# Interface mutations in a minibinder against a CdiA-CT RNase domain

The starting design was a 93-residue minibinder that rested its second and third helices against strands and loops of the target, a CdiA-CT RNase A domain-containing protein from Enterobacterales. All structures and binding effects described here were computed, not measured.

Target sequence: MKIWGHAIRGHVGKINAQLLARFEADPKIRASSTFTDMKTADWAIGNGVAANQDKISAFMAGSDTRIILNYESSTNIGRVIYKGQTKSIDSNKVVIVIDKDPLMPNGYRIQTAYPR

Starting binder sequence: ERPYVNLPLSGLPPETARLLRRRLRDGSLDVDAVVAAISAVLDAYGVDIDPMDIEASLGVRDDGISRGEGFEVPASAAREIARRLARAVRRAQ

Co-folded model of the target and the binder:
Amino acid sequence: MKIWGHAIRGHVGKINAQLLARFEADPKIRASSTFTDMKTADWAIGNGVAANQDKISAFMAGSDTRIILNYESSTNIGRVIYKGQTKSIDSNKVVIVIDKDPLMPNGYRIQTAYPR
Amino acid sequence: ERPYVNLPLSGLPPETARLLRRRLRDGSLDVDAVVAAISAVLDAYGVDIDPMDIEASLGVRDDGISRGEGFEVPASAAREIARRLARAVRRAQ
Repeated sequence: MKIWGHAIRGHVGKINAQLLARFEADPKIRASSTFTDMKTADWAIGNGVAANQDKISAFMAGSDTRIILNYESSTNIGRVIYKGQTKSIDSNKVVIVIDKDPLMPNGYRIQTAYPR
Repeated sequence: ERPYVNLPLSGLPPETARLLRRRLRDGSLDVDAVVAAISAVLDAYGVDIDPMDIEASLGVRDDGISRGEGFEVPASAAREIARRLARAVRRAQ
């Protein structure tokens, strides 16, 4: 299930210089993060969705149009730089943003995802 | 040019804002649910702000350093956000 590649591309495979450049481009940003690569992102998002099926089912039955899921991997899946720091911190935590989408076969899509 | 305000919280009554922050800090109100609600409203108004940055702007971390600068959003979006957050606080009681 790799249909989310376009939605997350800004958070995949970035080097530290690119992560730091986001702070200069938008001084309101407090954190800048990246998955290690697309394979890692696909794996982490897939596992995160699988681990959160109960929350997704409740979400689909309710009236909210957006839900945020959390998944903690057993291994690091990316890196985060917090504003004011120059070195990245490894992260095993994944945030997944899901929207209802009646055009999708399962009724929802990955809006975005990123390490936290 | 639209009038903009700098927040996610500035449209709330002070009592409601204090209660919101307390419930986020003690976990009785889900931070992710609040971020999702704000994000959905902003998206409906065409304001593209990453949920990571919305979460940071709520300032719920212990040290207060995590209080983000607010966002420039249309005043109508800020009012809708405030309405939804006030409702969320009432439901968490």

On binder helix 2, D32, V35 and A36 gathered around target I68, while S39, A40 and D43 met target R66. Helix 3 placed M52 against target A31 and Y114, D53 against target I29, and A56 against target R30. Binder D32 and E55 both formed salt bridges with target R116. Each round mutated the best design so far, called the parent sequence, and was judged against it.

## Round 1: R61F and I65V

Both mutations fell in a binder loop, where R61 had no stable partner and I65 made a backbone hydrogen bond to target R30. Predicted affinity fell. The variant could not be placed reliably on the target, leaving the cause unresolved.

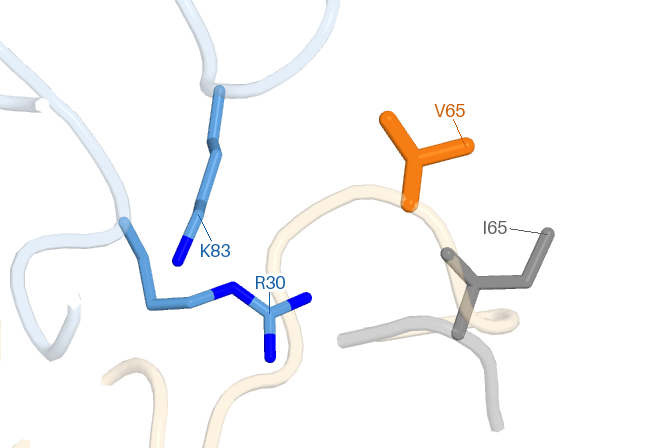
I65V near target R30 and K83, with the old side chain in gray, the new one in orange and target residues in blue. Here and below, any dashes link polar atoms that lie close in one sampled model; only those that persist from model to model count as bonds in the text.

## Round 2: D32A, M52L and A56E

Binder D32 had touched target I68, hydrogen-bonded to target N70 and paired with target R116; M52 and A56 had met target A31, Y114 and R30. This variant was expected to be a weaker binder. No dependable binding mode emerged, though losing the D32 carboxylate or crowding position 56 could have contributed.

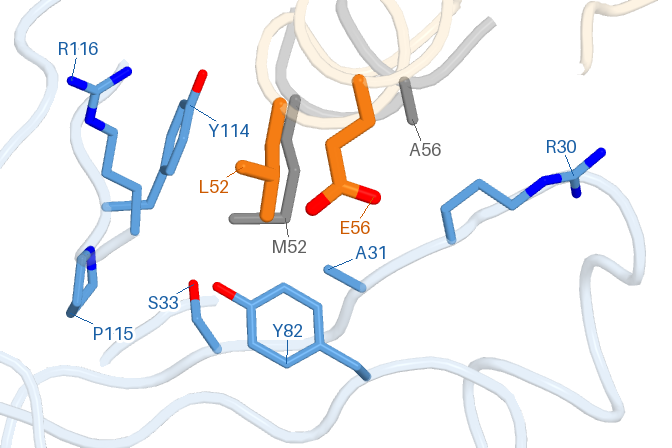
M52L and A56E with target residues including R30, A31 and Y114.

## Round 3: D32H, S39N and D43N

These helix 2 mutations replaced D32 along with S39 and D43, which had held target R66 through a hydrogen bond and a salt bridge, respectively. Predicted affinity dropped, and the complex was uncertain. Removing acids that faced target arginines was a plausible cost.

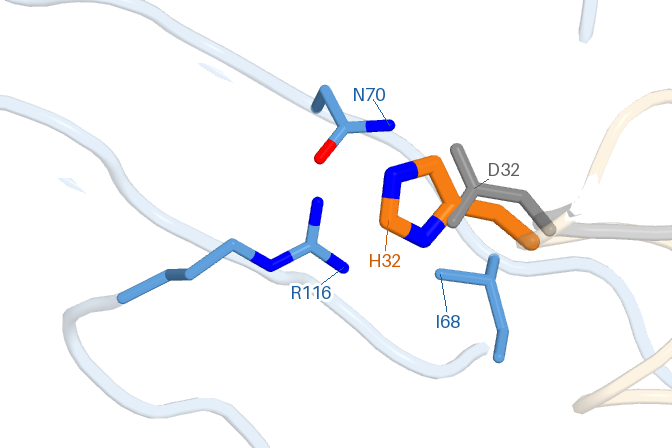
D32H beside target I68, N70 and R116.

## Round 4: D32E and A40E

D32E lengthened the acid paired with target R116, and A40E added an acid where alanine had lain against target R66. The result was a weaker predicted binder with no trustworthy placement. Complementary charge was apparently not enough, perhaps because the longer side chains fitted poorly.

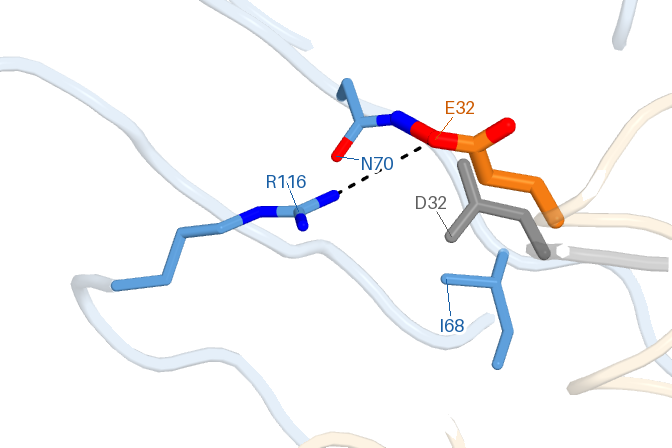
D32E beside target I68, N70 and R116.

## Round 5: A56S

A hydroxyl was added to the helix 3 alanine that rested against target R30. Predicted affinity rose sharply, and the variant became the parent sequence.

S56 kept that contact. Nearby, binder D53 gained a salt bridge with target R22, and M52 gained packing against target S32 and S33 while losing its backbone hydrogen bond to target Y114. A small polar side chain probably helped helix 3 settle against the target loop.

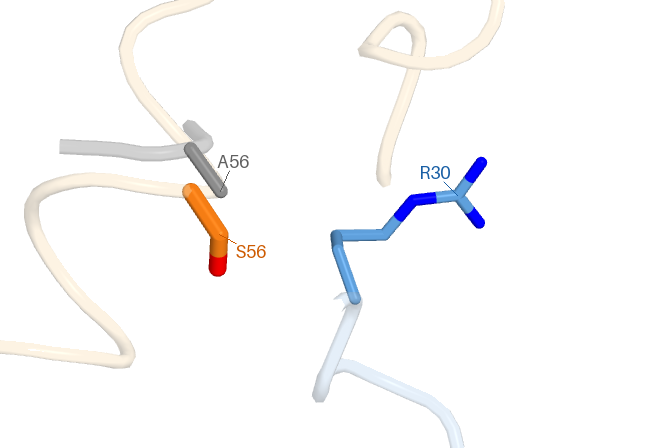
A56S beside target R30.

## Round 6: A36G and F71Y

A36 in helix 2 had nestled against target R66, I67 and I68, and the binder loop residue F71 against target K28. The pair lowered predicted affinity. Y71 kept its packing and added a hydrogen bond to target D26, but G36 only grazed target I68. Glycine's missing methyl group and poor helix propensity may have outweighed the new bond.

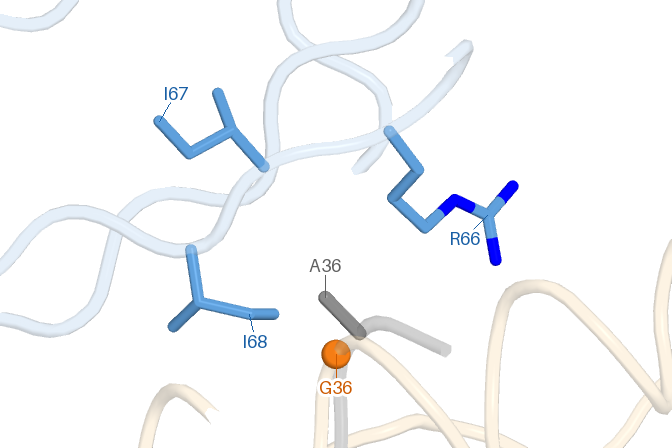
A36G with target R66, I67 and I68.

## Round 7: S57K and E72A

Neither S57 in helix 3 nor E72 in the binder's second strand had touched the target consistently. The variant was expected to be a stronger binder, and both mutations were carried forward. K57 formed a salt bridge with target D26, and binder R91 gained one with target D64, while A72 made no lasting contact. The new charge pairs may have helped, although neither mutation was tested alone.

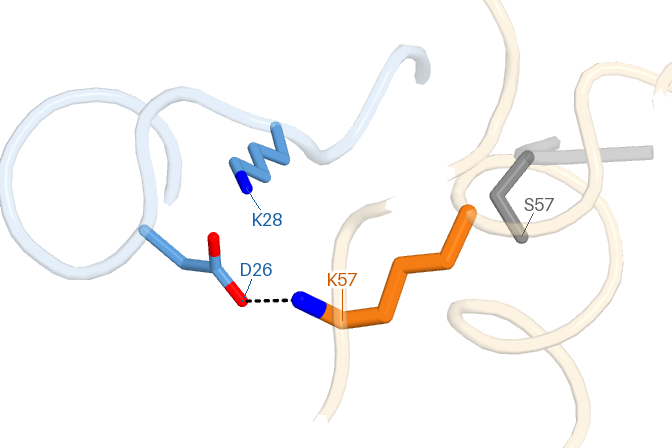
S57K with target D26 and K28.

## Round 8: M52Q and E69L

M52 in helix 3 had packed against target A31, S32 and Y114, whereas binder E69 only brushed target K28 from a loop. Predicted affinity declined. Q52 stayed against target Y114 and hydrogen-bonded to target R22 and S33, and L69 had no persistent partner. Some packing had been traded for polar bonds, but that did not clearly explain the decline.

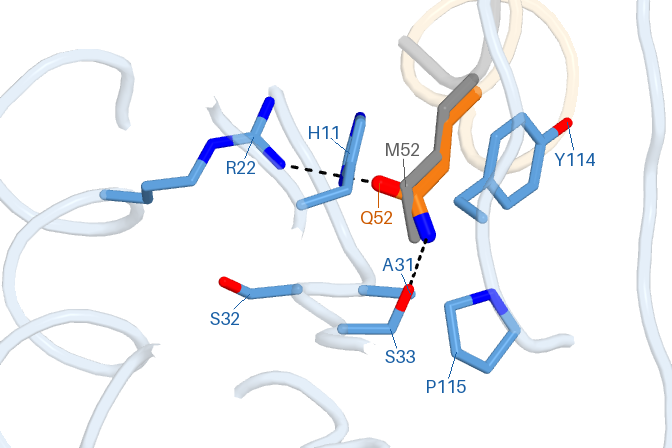
M52Q among target residues including R22, S33 and Y114.

## Round 9: D53R

This mutation reversed the charge of a helix 3 residue that had paired with target R22 and touched target I29. Predicted affinity fell steeply, and no reliable complex was obtained. The likely reason was that an attraction to target R22 had become a repulsion, with extra bulk to accommodate as well.

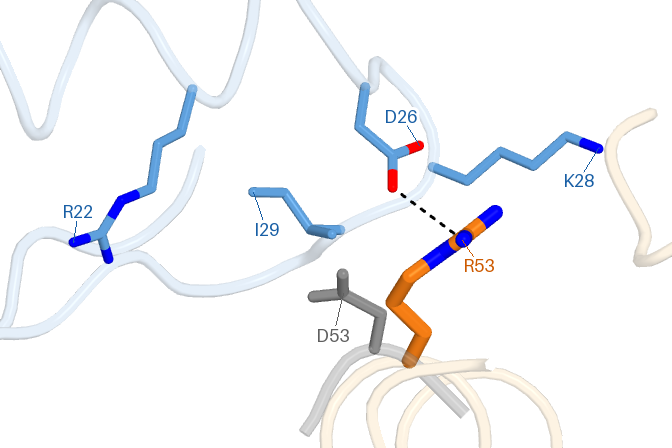
D53R with target R22, D26, K28 and I29.

## Round 10: P51L

At the start of helix 3, P51 had sat against target V97 and T112 in the parent sequence. With leucine there, the design was expected to be a much weaker binder. L51 reached target I68, V97 and Y114, binder D50 switched from target H11 to target R22, and binder D53 lost its salt bridge. The larger side chain appeared to disturb the neighboring polar network; proline also suits a helix's first turn.

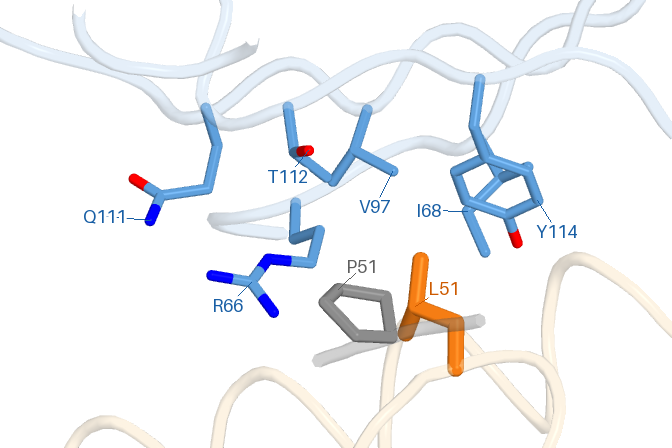
P51L among target residues including I68, V97, T112 and Y114.

## Round 11: V31P, M52Q and K57S

Binder V31 in helix 2 had no regular contact, M52 lay against target A31, S32 and Y114, and K57 paired with target D26. Predicted affinity rose, and all three mutations entered the parent sequence.

Q52 packed against target H11 and Y114 and hydrogen-bonded to target R22 and S33. S57 met target K28, while P31 stayed off the interface. The K57 salt bridge was thus dispensable here. Given round 8, the outcome with glutamine seemed to depend on the accompanying mutations.

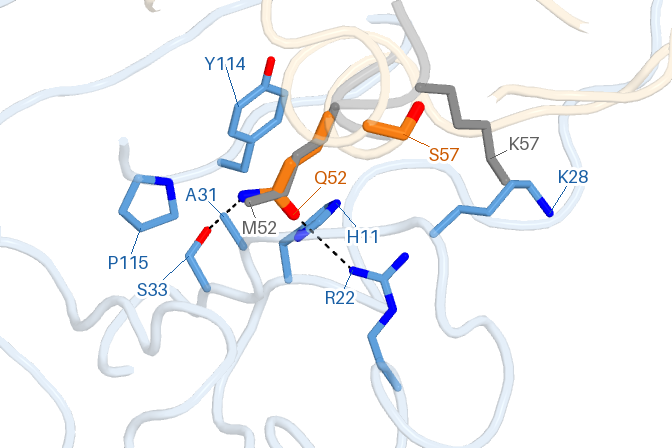
M52Q and K57S with target residues including H11, R22, K28, S33 and Y114.

## Round 12: A36K, S56D and S57G

Binder A36 had touched target R66 and I68, and S57 target K28. S56 had lain against target R30 and A31, hydrogen-bonding to the former's backbone. A large fall in predicted affinity followed, with no credible docking. Lysine beside an arginine, an aspartate lacking serine's hydrogen-bond donor, and glycine within a helix were all possible causes.

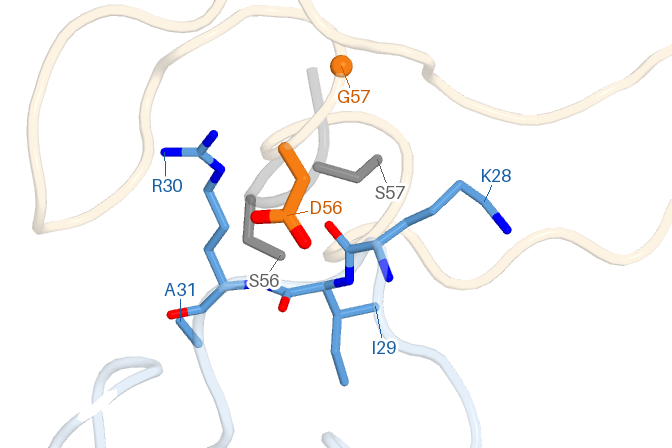
S56D and S57G beside target K28, I29, R30 and A31.

## Round 13: E69L and F71I

In the binder loop facing target K28, E69 had made glancing contact and F71 fuller contact. The variant was expected to be a stronger binder and replaced the parent sequence. L69 still only skimmed that lysine, I71 had no stable partner, and R87 in binder helix 4 gained a salt bridge with target D64. Local contacts did not explain the gain, which may have been indirect.

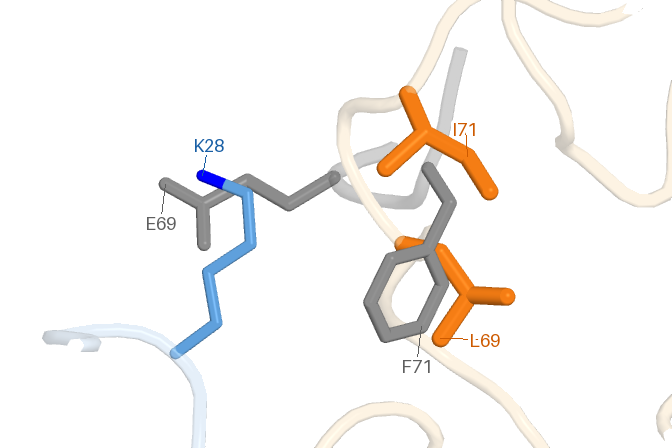
E69L and F71I near target K28.

## Round 14: S56A

This reversion removed the hydroxyl from the serine that had bonded to the backbone of target R30. Predicted affinity went down. A56 still touched that arginine but lacked the hydrogen bond and the contact with target A31. Together with round 5, this isolated a preference for serine over alanine, probably owing to its hydrogen bonding.

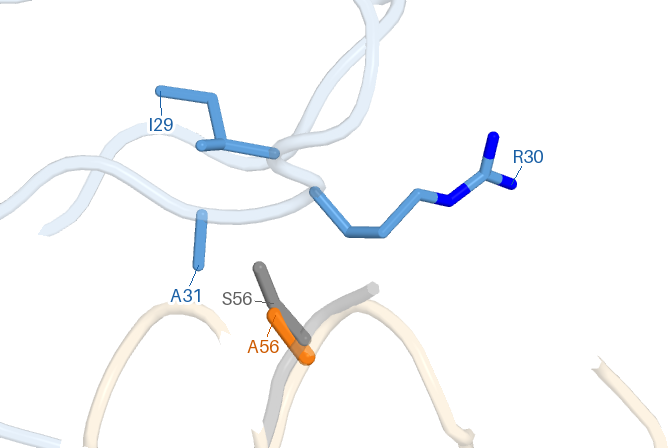
S56A with target I29, R30 and A31.

## Round 15: D53Y, E55Y and S56F

Aromatic rings replaced three helix 3 residues: D53 had paired with target R22, E55 had bonded to target Y114 and R116, and S56 to target R30. The design was expected to be a far weaker binder, and its position on the target was unresolved. Lost polar bonds and added bulk probably both mattered.

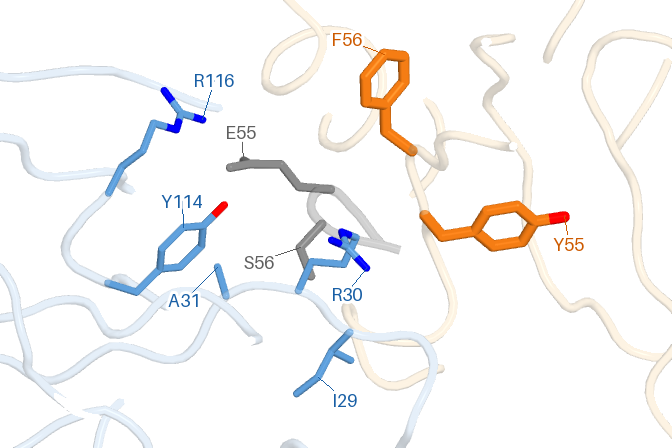
S56F and E55Y with target residues including R30, Y114 and R116.

## Round 16: E1Q and L69E

The binder's N-terminal E1 had no sustained contact, and L69 lay at the fringe of target K28. Predicted affinity decreased. Although E69 packed against that lysine, binder R87 lost its salt bridge with target D64. This mirrored round 13 and suggested an indirect role for L69, without isolating it.

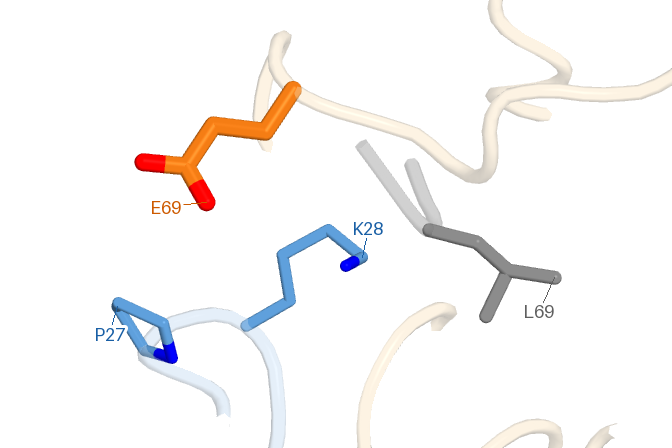
L69E near target P27 and K28.

## Round 17: A40T, D43S and R84I

Binder A40 and D43 had both engaged target R66, while R84 in helix 4 grazed target T65. The mutations gave a weaker predicted binder. T40 and S43 scarcely reached target R66, I84 had no steady partner, and binder R87 and R91 both lost their salt bridges with target D64. The missing charge pairs offered a likely explanation.

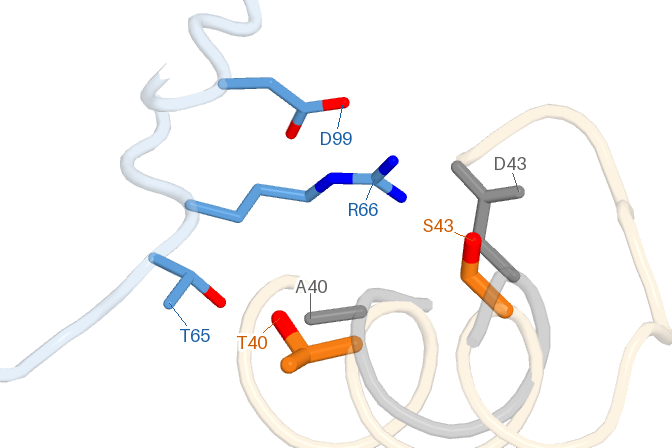
D43S and A40T with target T65, R66 and D99.

## Round 18: E55Q and R61A

Binder E55 had hydrogen-bonded to target Y114 and paired with target R116, which binder R61 also touched despite their like charges. Predicted affinity fell. Q55 hydrogen-bonded to both target residues but could not form a salt bridge, and A61 lost contact. Either the charge pair or the arginine's packing could have mattered.

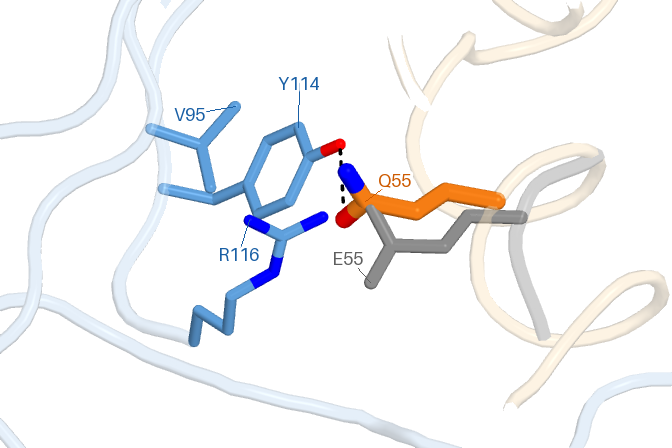
E55Q with target V95, Y114 and R116.

## Round 19: V35T and D43L

On helix 2, V35 had rested on target I68, and D43 had paired with target R66 while lying near the acidic target D99. This variant was expected to be a weaker binder. T35 kept its contact, but L43 only brushed target R66 and D99, and binder A40 lost its packing. Relieving the repulsion apparently did not offset the lost salt bridge or the added polarity at position 35.

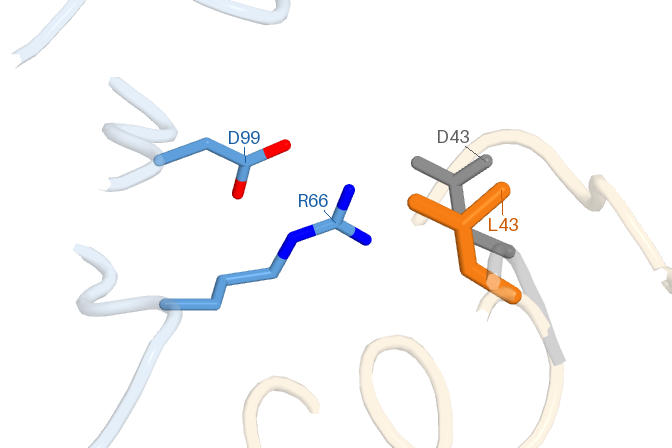
D43L with target R66 and D99.

## The resulting design and the target's preferences

The best design came from round 13 and carried V31P, M52Q, A56S, E69L, F71I and E72A, with position 57 back at serine. Its interface was modelled with confidence, and its predicted affinity was far above that of the starting design.

Final binder sequence: ERPYVNLPLSGLPPETARLLRRRLRDGSLDPDAVVAAISAVLDAYGVDIDPQDIESSLGVRDDGISRGLGIAVPASAAREIARRLARAVRRAQ

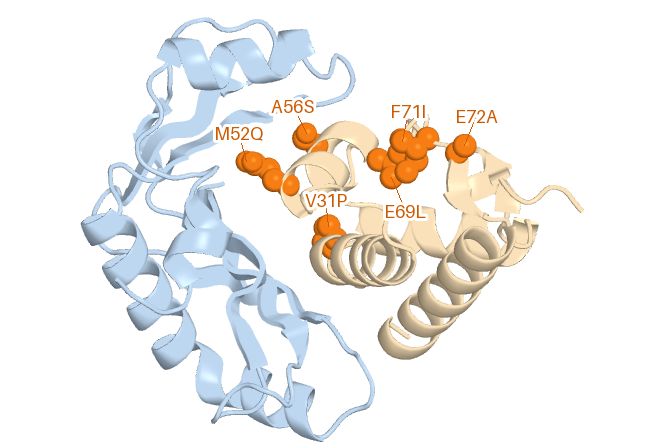
The final complex, with the target in pale blue, the binder in pale orange and side chains that differ from the start as orange spheres.

The predictions favored binder acids facing the target's arginines: D32 and E55 toward target R116, D43 toward target R66, and D53 toward target R22. Only D53 was tested alone, but every variant that altered one of these acids fared worse. On helix 4, binder R87 and R91 supplied the opposite pairing, with target D64.

They also favored compact side chains where the helices met the target. Binder V35, A36 and A40 covered target I68 and R66, and P51 fitted against target V97 and T112. The clearest preference was for serine at binder position 56, small and able to bond to the backbone of target R30. Binder Q52, which reached target S33, and the other retained mutations were supported only in combination.

The predictions argued against reversing the charge at binder position 53 or replacing P51 with leucine. Less directly, they also disfavored neutralizing the interface acids, putting glycine in the contact helices, and placing bulky or charged residues at binder positions 36 and 56.